# Mutating a nanobody against a TonB C-terminal domain-containing protein

The starting design is a 120-residue nanobody (VHH) that sits with all three of its binding loops, CDR1 to CDR3, against a TonB C-terminal domain-containing protein from Helicobacteraceae. Every structure and binding outcome described here is a computational prediction rather than a measurement.

Target sequence, possibly one domain of the protein: MGEEEQEFLEDNLRTIGAITQRYLKYPSIAGQLGQEGINAVEFYLHPNGDISDLRLIRSVGYTLLDKNSLKTIEVAYKDYPRPKTKTKIRIKVYYKIYGR

Starting nanobody: DVQLVESGGGLVQAGGSLGLSCAASGTTSVALAMGWYRQAPGKQREMVATSALASPPIYADSAKGRFTISRDNAKNTVYLQMNSLKPEDTAVYYCNYVKREGPGTVKSYWGQGTQVTVSS

In silico complex, binder last:
């Protein structure tokens, strides 16, 4: 990992996580069925603000939640800060039910 | 906080029918989901029927064709019509209310339960 990529992540990964969280919606059916857990996605973020190679790198074990995480990135990425060089981003996405 | 009040339980002979109702109070928001679960002695609590926003109801295999869930959103109330009851349906029936709490989080609320006893 280059110095510019590392600096971008140190400065911005929390912001990218917060923006992603702002767009995250718990799918109604997943909540109904008691589905929860943590998945993780990976993508490249480009200097022009586009993303590429968006993929799931860790499944939560529920298709509804896995697809919802990918969909959330596809909406949220337009608000992400832009790096100077193409940078690999890895985000954990958290789904939690209280009162079980 | 959401409070749930179940009613309609009781003793019924096999082949009979019962209607359960559950009214939610303490909230103005529409539930993400409401449903009915049951727990027989010595068994884990299991889903019987659930109703979510913009989705068809989901039923456990044991309930399909015999039980019908419905909602009245204006009254914040969920119902379970149980027909062709069997002794195996004997359990405490719990109302469940699922509320969206924030990004990526929901909270489940549970009623106190109502006893359904089906005699042979």
């Amino acid at each position: 990992m280059g110095e510019e990529e590392q600096e971008f992540l140190e400065d911005n990964l929390r912001t990218i996580g917060a923006i992603t969280q702002r767009y995250l919606k718990y799918p109604s059916i997943a909540g109904q069925l008691g589905q929860e857990g943590i998945n993780a996605v990976e993508f490249y973020l480009h200097p022009n603000g586009d993303i590429s190679d968006l993929r799931l790198i860790r499944s939560v074990g529920y298709t509804l939640l896995d697809k919802n995480s990918l969909k959330t990135i596809e909406v949220a990425y337009k608000d992400y800060p832009r790096p100077k060089t193409k940078t690999k981003i890895r985000i954990k996405v958290y789904y939690k039910i209280y009162g079980r | 906080d959401v409070q749930l009040v179940e009613s309609g339980g009781g003793l019924v002979q096999a082949g009979g029918s019962l209607g359960l109702s559950c009214a939610a109070s303490g909230t103005t928001s529409v539930a993400l989901a409401m449903g009915w679960y049951r727990q027989a002695p010595g068994k884990q609590r299991e889903m019987v029927a659930t109703s979510a926003l913009a989705s068809p109801p989901i039923y456990a295999d044991s309930a399909k064709g015999r039980f019908t869930i419905s909602r009245d959103n204006a009254k914040n109330t969920v119902y379970l019509q149980m027909n062709s009851l069997k002794p195996e349906d004997t359990a405490v029936y719990y109302c469940n209310y699922v509320k969206r709490e924030g990004p990526g989080t929901v909270k489940s609320y549970w009623g106190q339960g109502t006893q359904v006893t089906v005699s042979s």

Numbering runs sequentially along each chain and follows no antibody scheme. CDR1 and CDR2 rest on a target helix bearing Ser28, Ile29, Gln32 and Leu33. In CDR3, the backbones of Gly104, Val106 and Ser108 pair with a target strand at Lys96 and Tyr98, while binder Arg100 hydrogen-bonds to the backbone of target Tyr26.

## A52T

Q: What happens when Ala52 in CDR2 becomes threonine?

A: Predicted affinity decreases. Alanine packs against target Gln32, where a branched side chain may be too bulky, but the mutant cannot be placed reliably enough to confirm this.

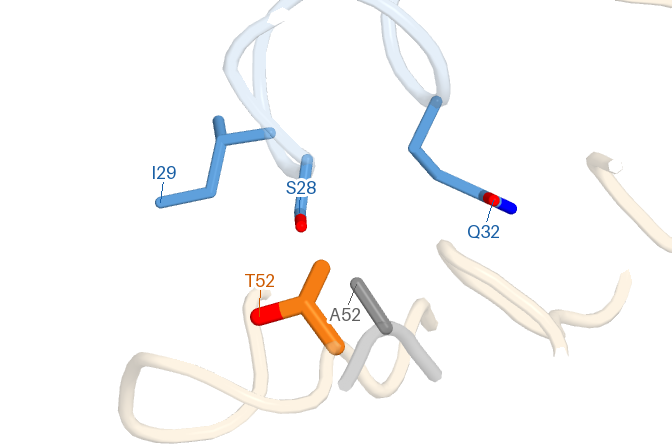
A52T beside target Ser28, Ile29 and Gln32, with the old side chain gray, the new one orange and target residues blue. Dashes in these pictures mark polar contacts in a single prediction; the text follows the consensus of the predictions, so the two can differ.

## A33S

Q: How does serine fare in place of Ala33 in CDR1?

A: It is expected to hurt. This alanine also lies against target Gln32. A hydroxyl may suit the spot less well, although the mutant's binding position is uncertain.

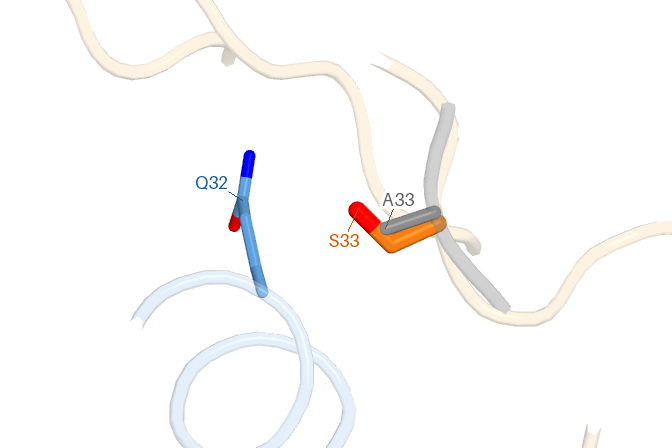
A33S beside target Gln32.

## V106M

Q: What follows from replacing Val106 in CDR3 with methionine?

A: Predicted affinity increases greatly, and V106M is carried forward in the best design so far. Valine packs against target Tyr26 and Ile97. Methionine gives up Ile97 but keeps Tyr26 and the backbone hydrogen bonds to target Lys96 and Tyr98. Binder Pro103 also gains a backbone bond with Tyr26, suggesting that the longer, flexible side chain lets the loop settle more favorably.

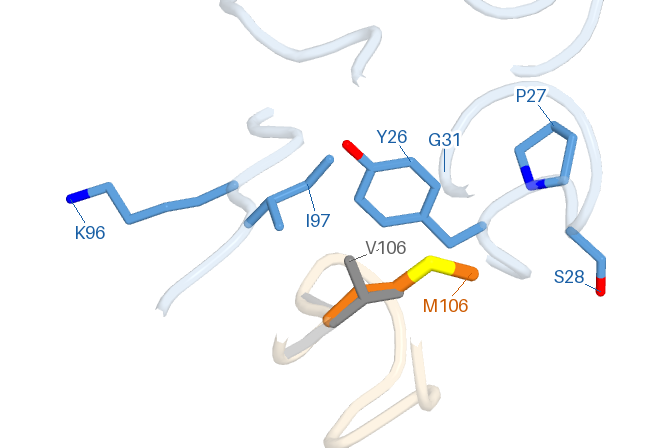
V106M among target Tyr26, Pro27, Ser28, Gly31, Lys96 and Ile97.

## G104H

Q: With Met106 in place, what does histidine do at Gly104 in CDR3?

A: It is predicted to destabilize the complex severely. Histidine packs against and hydrogen-bonds to target Gln21, but glycine's backbone bond with target Lys96 disappears. Binder Pro103 also loses target Leu24, and binder Thr50 its bond to target Gln32. The new contact probably cannot repay the disturbed strand pairing.

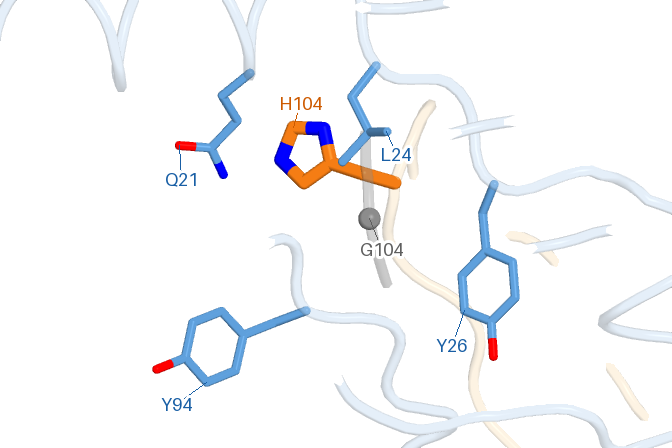
G104H near target Gln21, Leu24, Tyr26 and Tyr94.

## S108D

Q: What if Ser108 in CDR3 becomes aspartate?

A: Predicted affinity decreases sharply. Serine pairs its backbone with target Tyr98. A charge might disturb that pairing, but the mutant has no dependable modelled arrangement, so the cause stays open.

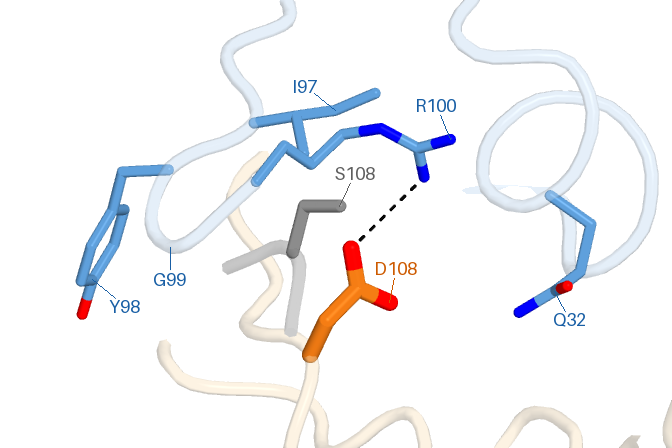
S108D with target Gln32, Ile97, Tyr98, Gly99 and Arg100.

## S108L

Q: And if the same serine becomes leucine?

A: This mutation is expected to reduce affinity. Leucine retains the backbone bond with target Tyr98 and adds packing against target Ile97 and Arg100. These contacts do not explain the decline.

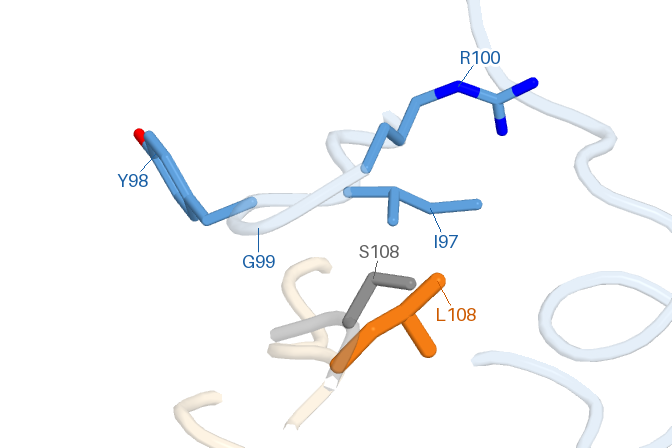
S108L with target Ile97, Tyr98, Gly99 and Arg100.

## T105W

Q: How does tryptophan compare with Thr105 in CDR3?

A: It is expected to hurt. Threonine rests on target Tyr98, and tryptophan reaches target Lys96 as well. Accommodating the large ring may cost more than the added contact returns.

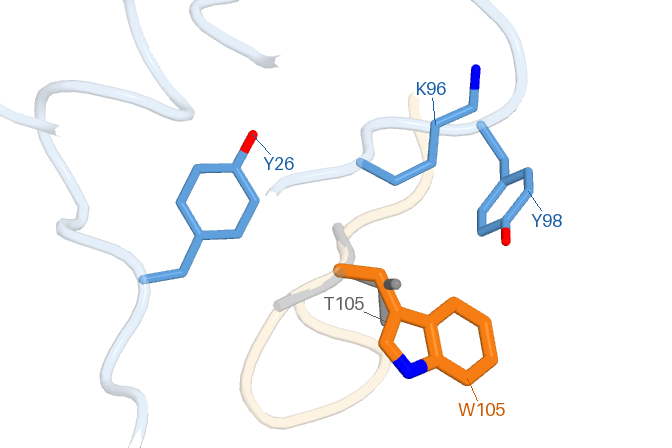
T105W near target Tyr26, Lys96 and Tyr98.

## S51D

Q: What is the effect of aspartate at Ser51 in CDR2?

A: The complex is predicted to be strongly destabilized. Serine's backbone hydrogen-bonds to target Gln32, which aspartate only grazes. Binder Trp110 also loses its packing against target Arg100. A carboxylate, which prefers to stay hydrated, may be hard to fit beside the helix.

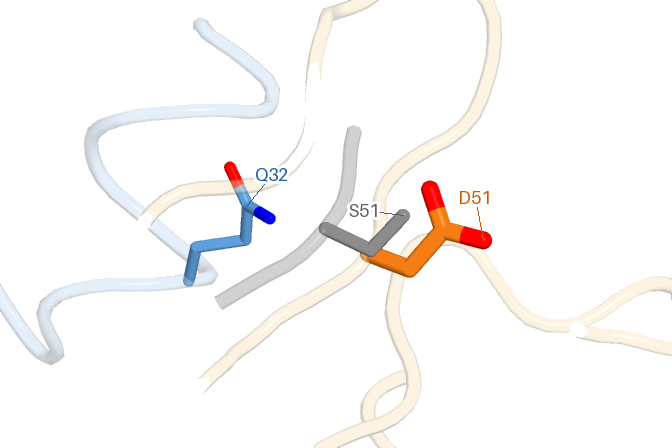
S51D beside target Gln32.

## K107D

Q: What comes of reversing a CDR3 charge, from Lys107 to aspartate?

A: Predicted affinity decreases. Lysine only brushes target Tyr98, whereas aspartate forms a salt bridge with target Arg100. That arginine gains contacts with binder Ser108 and Tyr109 and is no longer near the like-charged binder Arg45, but loses binder Trp110. The rearrangement looks favorable and offers no clear reason for the result.

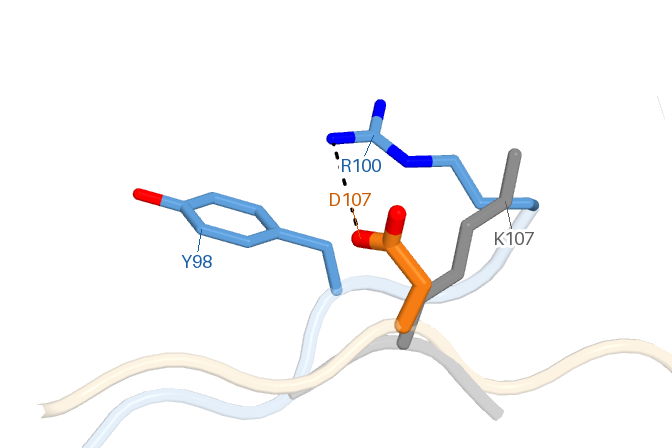
K107D with target Tyr98 and Arg100.

## G104S

Q: How does the design respond to serine at Gly104?

A: Predicted affinity is essentially unchanged, and glycine stays. Serine hydrogen-bonds to target Gln21 and packs against target Leu24, which binder Pro103 releases. Unlike histidine, it preserves the backbone bond with target Lys96, which may be why it is tolerated.

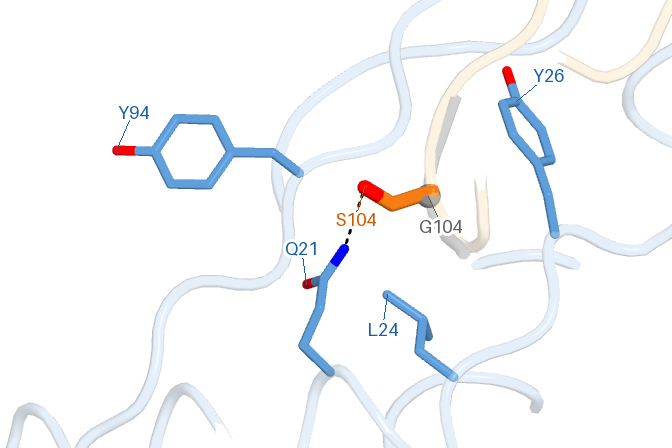
G104S near target Gln21, Leu24, Tyr26 and Tyr94.

## P103L

Q: What happens when Pro103 in CDR3 becomes leucine?

A: The mutation is expected to reduce affinity greatly. Proline packs against target Gln21 and Leu24 and shares a backbone bond with target Tyr26. Leucine makes only glancing contact with target Gln21 and Arg22. Proline's rigid ring probably holds the loop in a shape that fits.

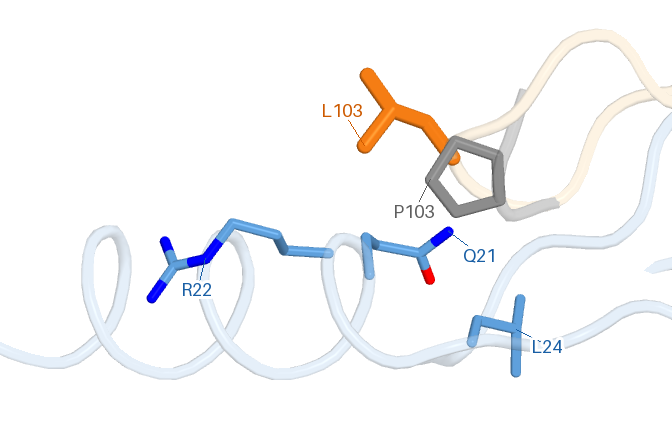
P103L beside target Gln21, Arg22 and Leu24.

## P103F

Q: What about phenylalanine in place of that proline?

A: Predicted affinity decreases steeply. Phenylalanine packs against target Arg22 and bonds through its backbone to target Gln21, but lacks proline's contacts with target Leu24 and Tyr26. Loop shape seems to matter more here than hydrophobic bulk.

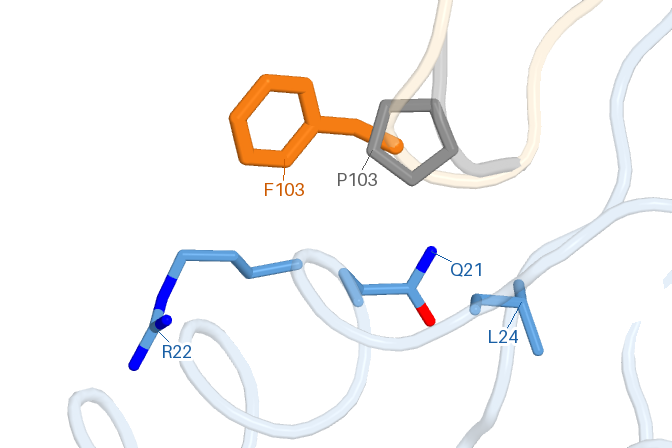
P103F beside target Gln21, Arg22 and Leu24.

## G104D

Q: How does aspartate fare at binder Gly104?

A: It is expected to hurt badly. Like serine, it contacts target Gln21 and Leu24. Like histidine, it loses the backbone bond with target Lys96 and costs binder Thr50 its bond to target Gln32. Together, these mutants suggest that keeping the existing bonds matters more than reaching Gln21.

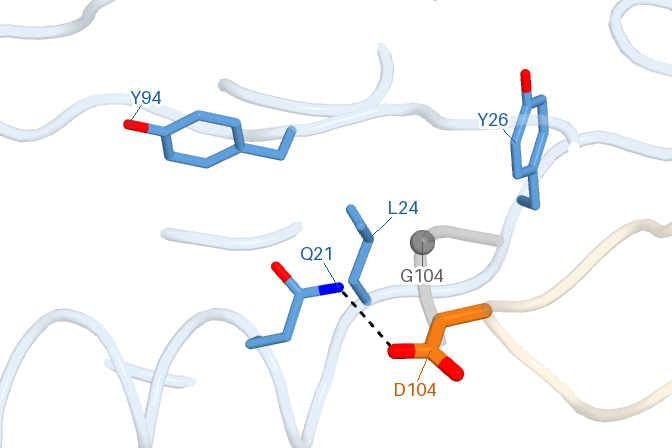
G104D near target Gln21, Leu24, Tyr26 and Tyr94.

## T50N

Q: What does exchanging Thr50 in CDR2 for asparagine do?

A: It is predicted to destabilize the complex considerably. Both residues pack against target Gln32, but the hydrogen bond now comes from the binder's backbone instead of its side chain. Binder Trp110 also loses target Arg100. The longer polar amide may fit this position poorly.

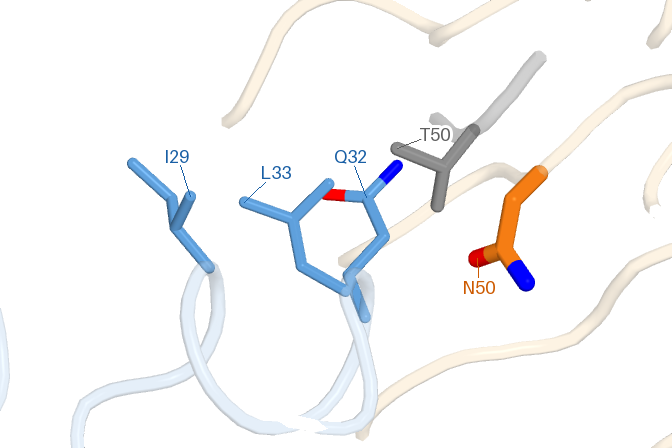
T50N with target Ile29, Gln32 and Leu33.

## N96Y

Q: What if Asn96, at the base of CDR3, becomes tyrosine?

A: Predicted affinity decreases. Asparagine hardly meets target Gln32, and tyrosine merely skims it and the nearby Gly31 and Gly34. Binder Ser108 gains a hydrogen bond to the backbone of target Tyr98, so the contacts leave the decline unexplained.

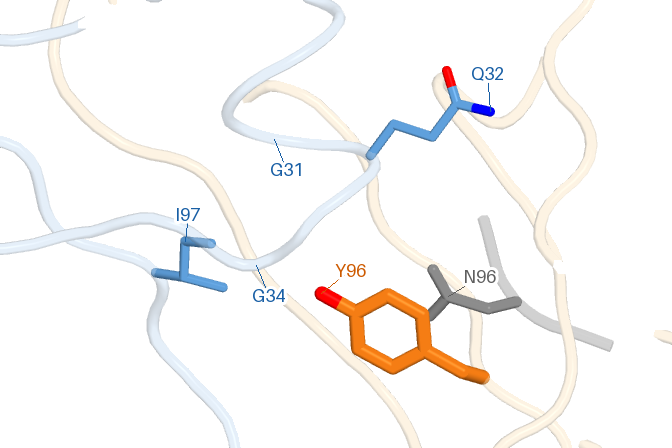
N96Y near target Gly31, Gln32, Gly34 and Ile97.

## R100W

Q: How does tryptophan perform in place of Arg100 in CDR3?

A: It is expected to reduce affinity substantially. Arginine donates a hydrogen bond to the backbone of target Tyr26, which tryptophan scarcely reaches. Binder Pro103 also loses target Leu24 and Tyr26, suggesting that arginine helps anchor the loop.

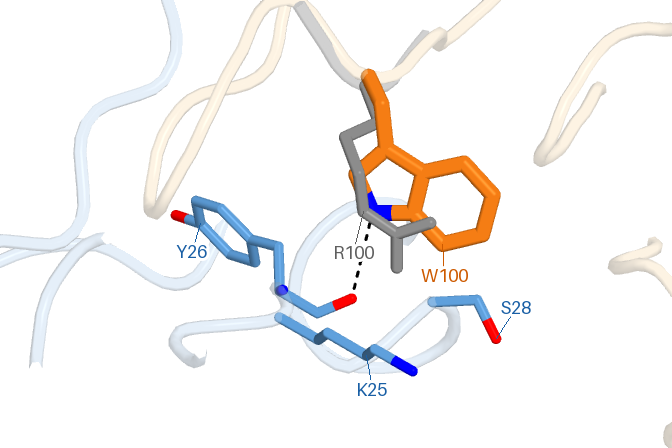
R100W beside target Lys25, Tyr26 and Ser28.

## K107F

Q: What is the effect of phenylalanine at binder Lys107?

A: Predicted affinity decreases markedly. The ring packs against target Tyr98 and Gly99, where lysine makes little contact, but binder Trp110 loses target Arg100. Aspartate here causes the same loss, so lysine may matter indirectly by supporting the surrounding arrangement.

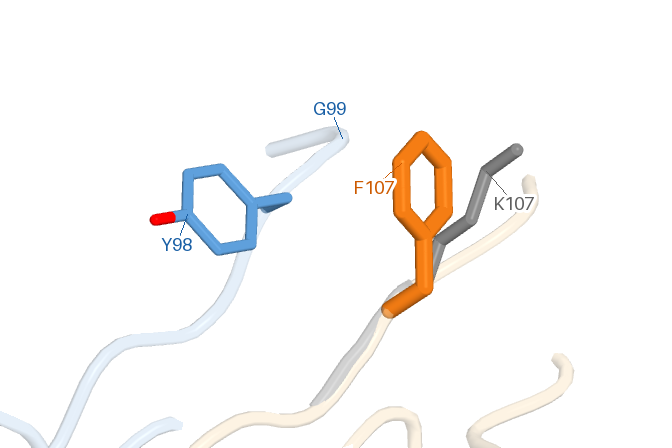
K107F with target Tyr98 and Gly99.

## R100K

Q: What happens when binder Arg100 becomes lysine?

A: The swap is expected to hurt. Lysine keeps the charge but makes no lasting target contact, so the bond to target Tyr26 goes. Binder Pro103 again loses target Leu24 and Tyr26. Arginine's reach and hydrogen-bonding geometry appear to supply something that charge alone cannot.

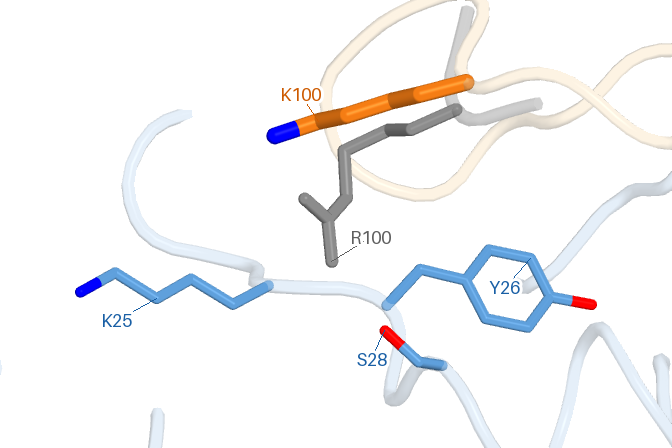
R100K beside target Lys25, Tyr26 and Ser28.

## T50P

Q: How does proline fare at Thr50 in CDR2?

A: It is expected to enhance affinity, and T50P joins V106M in the best design so far. Threonine packs against and hydrogen-bonds to target Gln32, whereas proline packs against target Leu33. Gln32 gains hydrogen bonds with binder Ser51 and the backbones of binder Leu32 and Met34. The nonpolar ring plausibly suits Leu33 while freeing Gln32 for these partners.

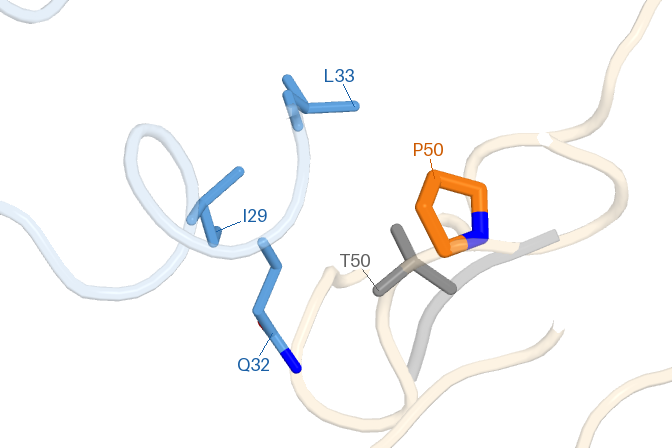
T50P with target Ile29, Gln32 and Leu33.

## V106M with T50P

The best design overall carries V106M and T50P. Its predicted affinity is far higher than that of the starting design, and its interface is modelled with confidence.

Final nanobody: DVQLVESGGGLVQAGGSLGLSCAASGTTSVALAMGWYRQAPGKQREMVAPSALASPPIYADSAKGRFTISRDNAKNTVYLQMNSLKPEDTAVYYCNYVKREGPGTMKSYWGQGTQVTVSS

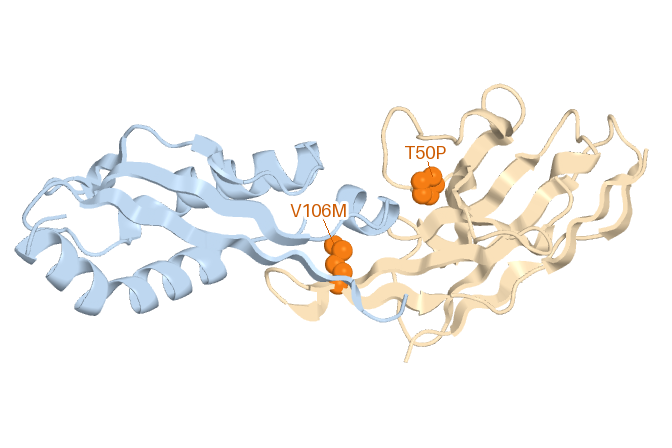
The whole final complex, with the target pale blue, the binder pale orange and the V106M and T50P side chains as orange spheres.

## What this target wants from a binder

The predictions favor a CDR3 whose backbone pairs with target Lys96 and Tyr98 through binder positions 104, 106 and 108. They prefer glycine or serine at 104, serine at 108, and a flexible hydrophobic methionine at 106, which lies against target Tyr26 and Gly31 in the final design. Binder Pro103 appears to shape the loop, while binder Arg100 ties it to the backbone of target Tyr26.

At the target helix, the predictions favor hydrogen-bond partners around Gln32 and nonpolar packing against Leu33, the latter supplied by binder Met47, Pro50 and Ile58. Small residues fare best among those tried at binder positions 33, 51 and 52.

They disfavor breaking the strand pairing, replacing binder Arg100, Pro103 or Lys107, and placing asparagine at binder position 50 or aspartate at 51, 104 or 108. Bulky replacements at binder positions 96, 105, 107 and 108 are also disfavored: each reaches more of the target, yet lowers predicted affinity.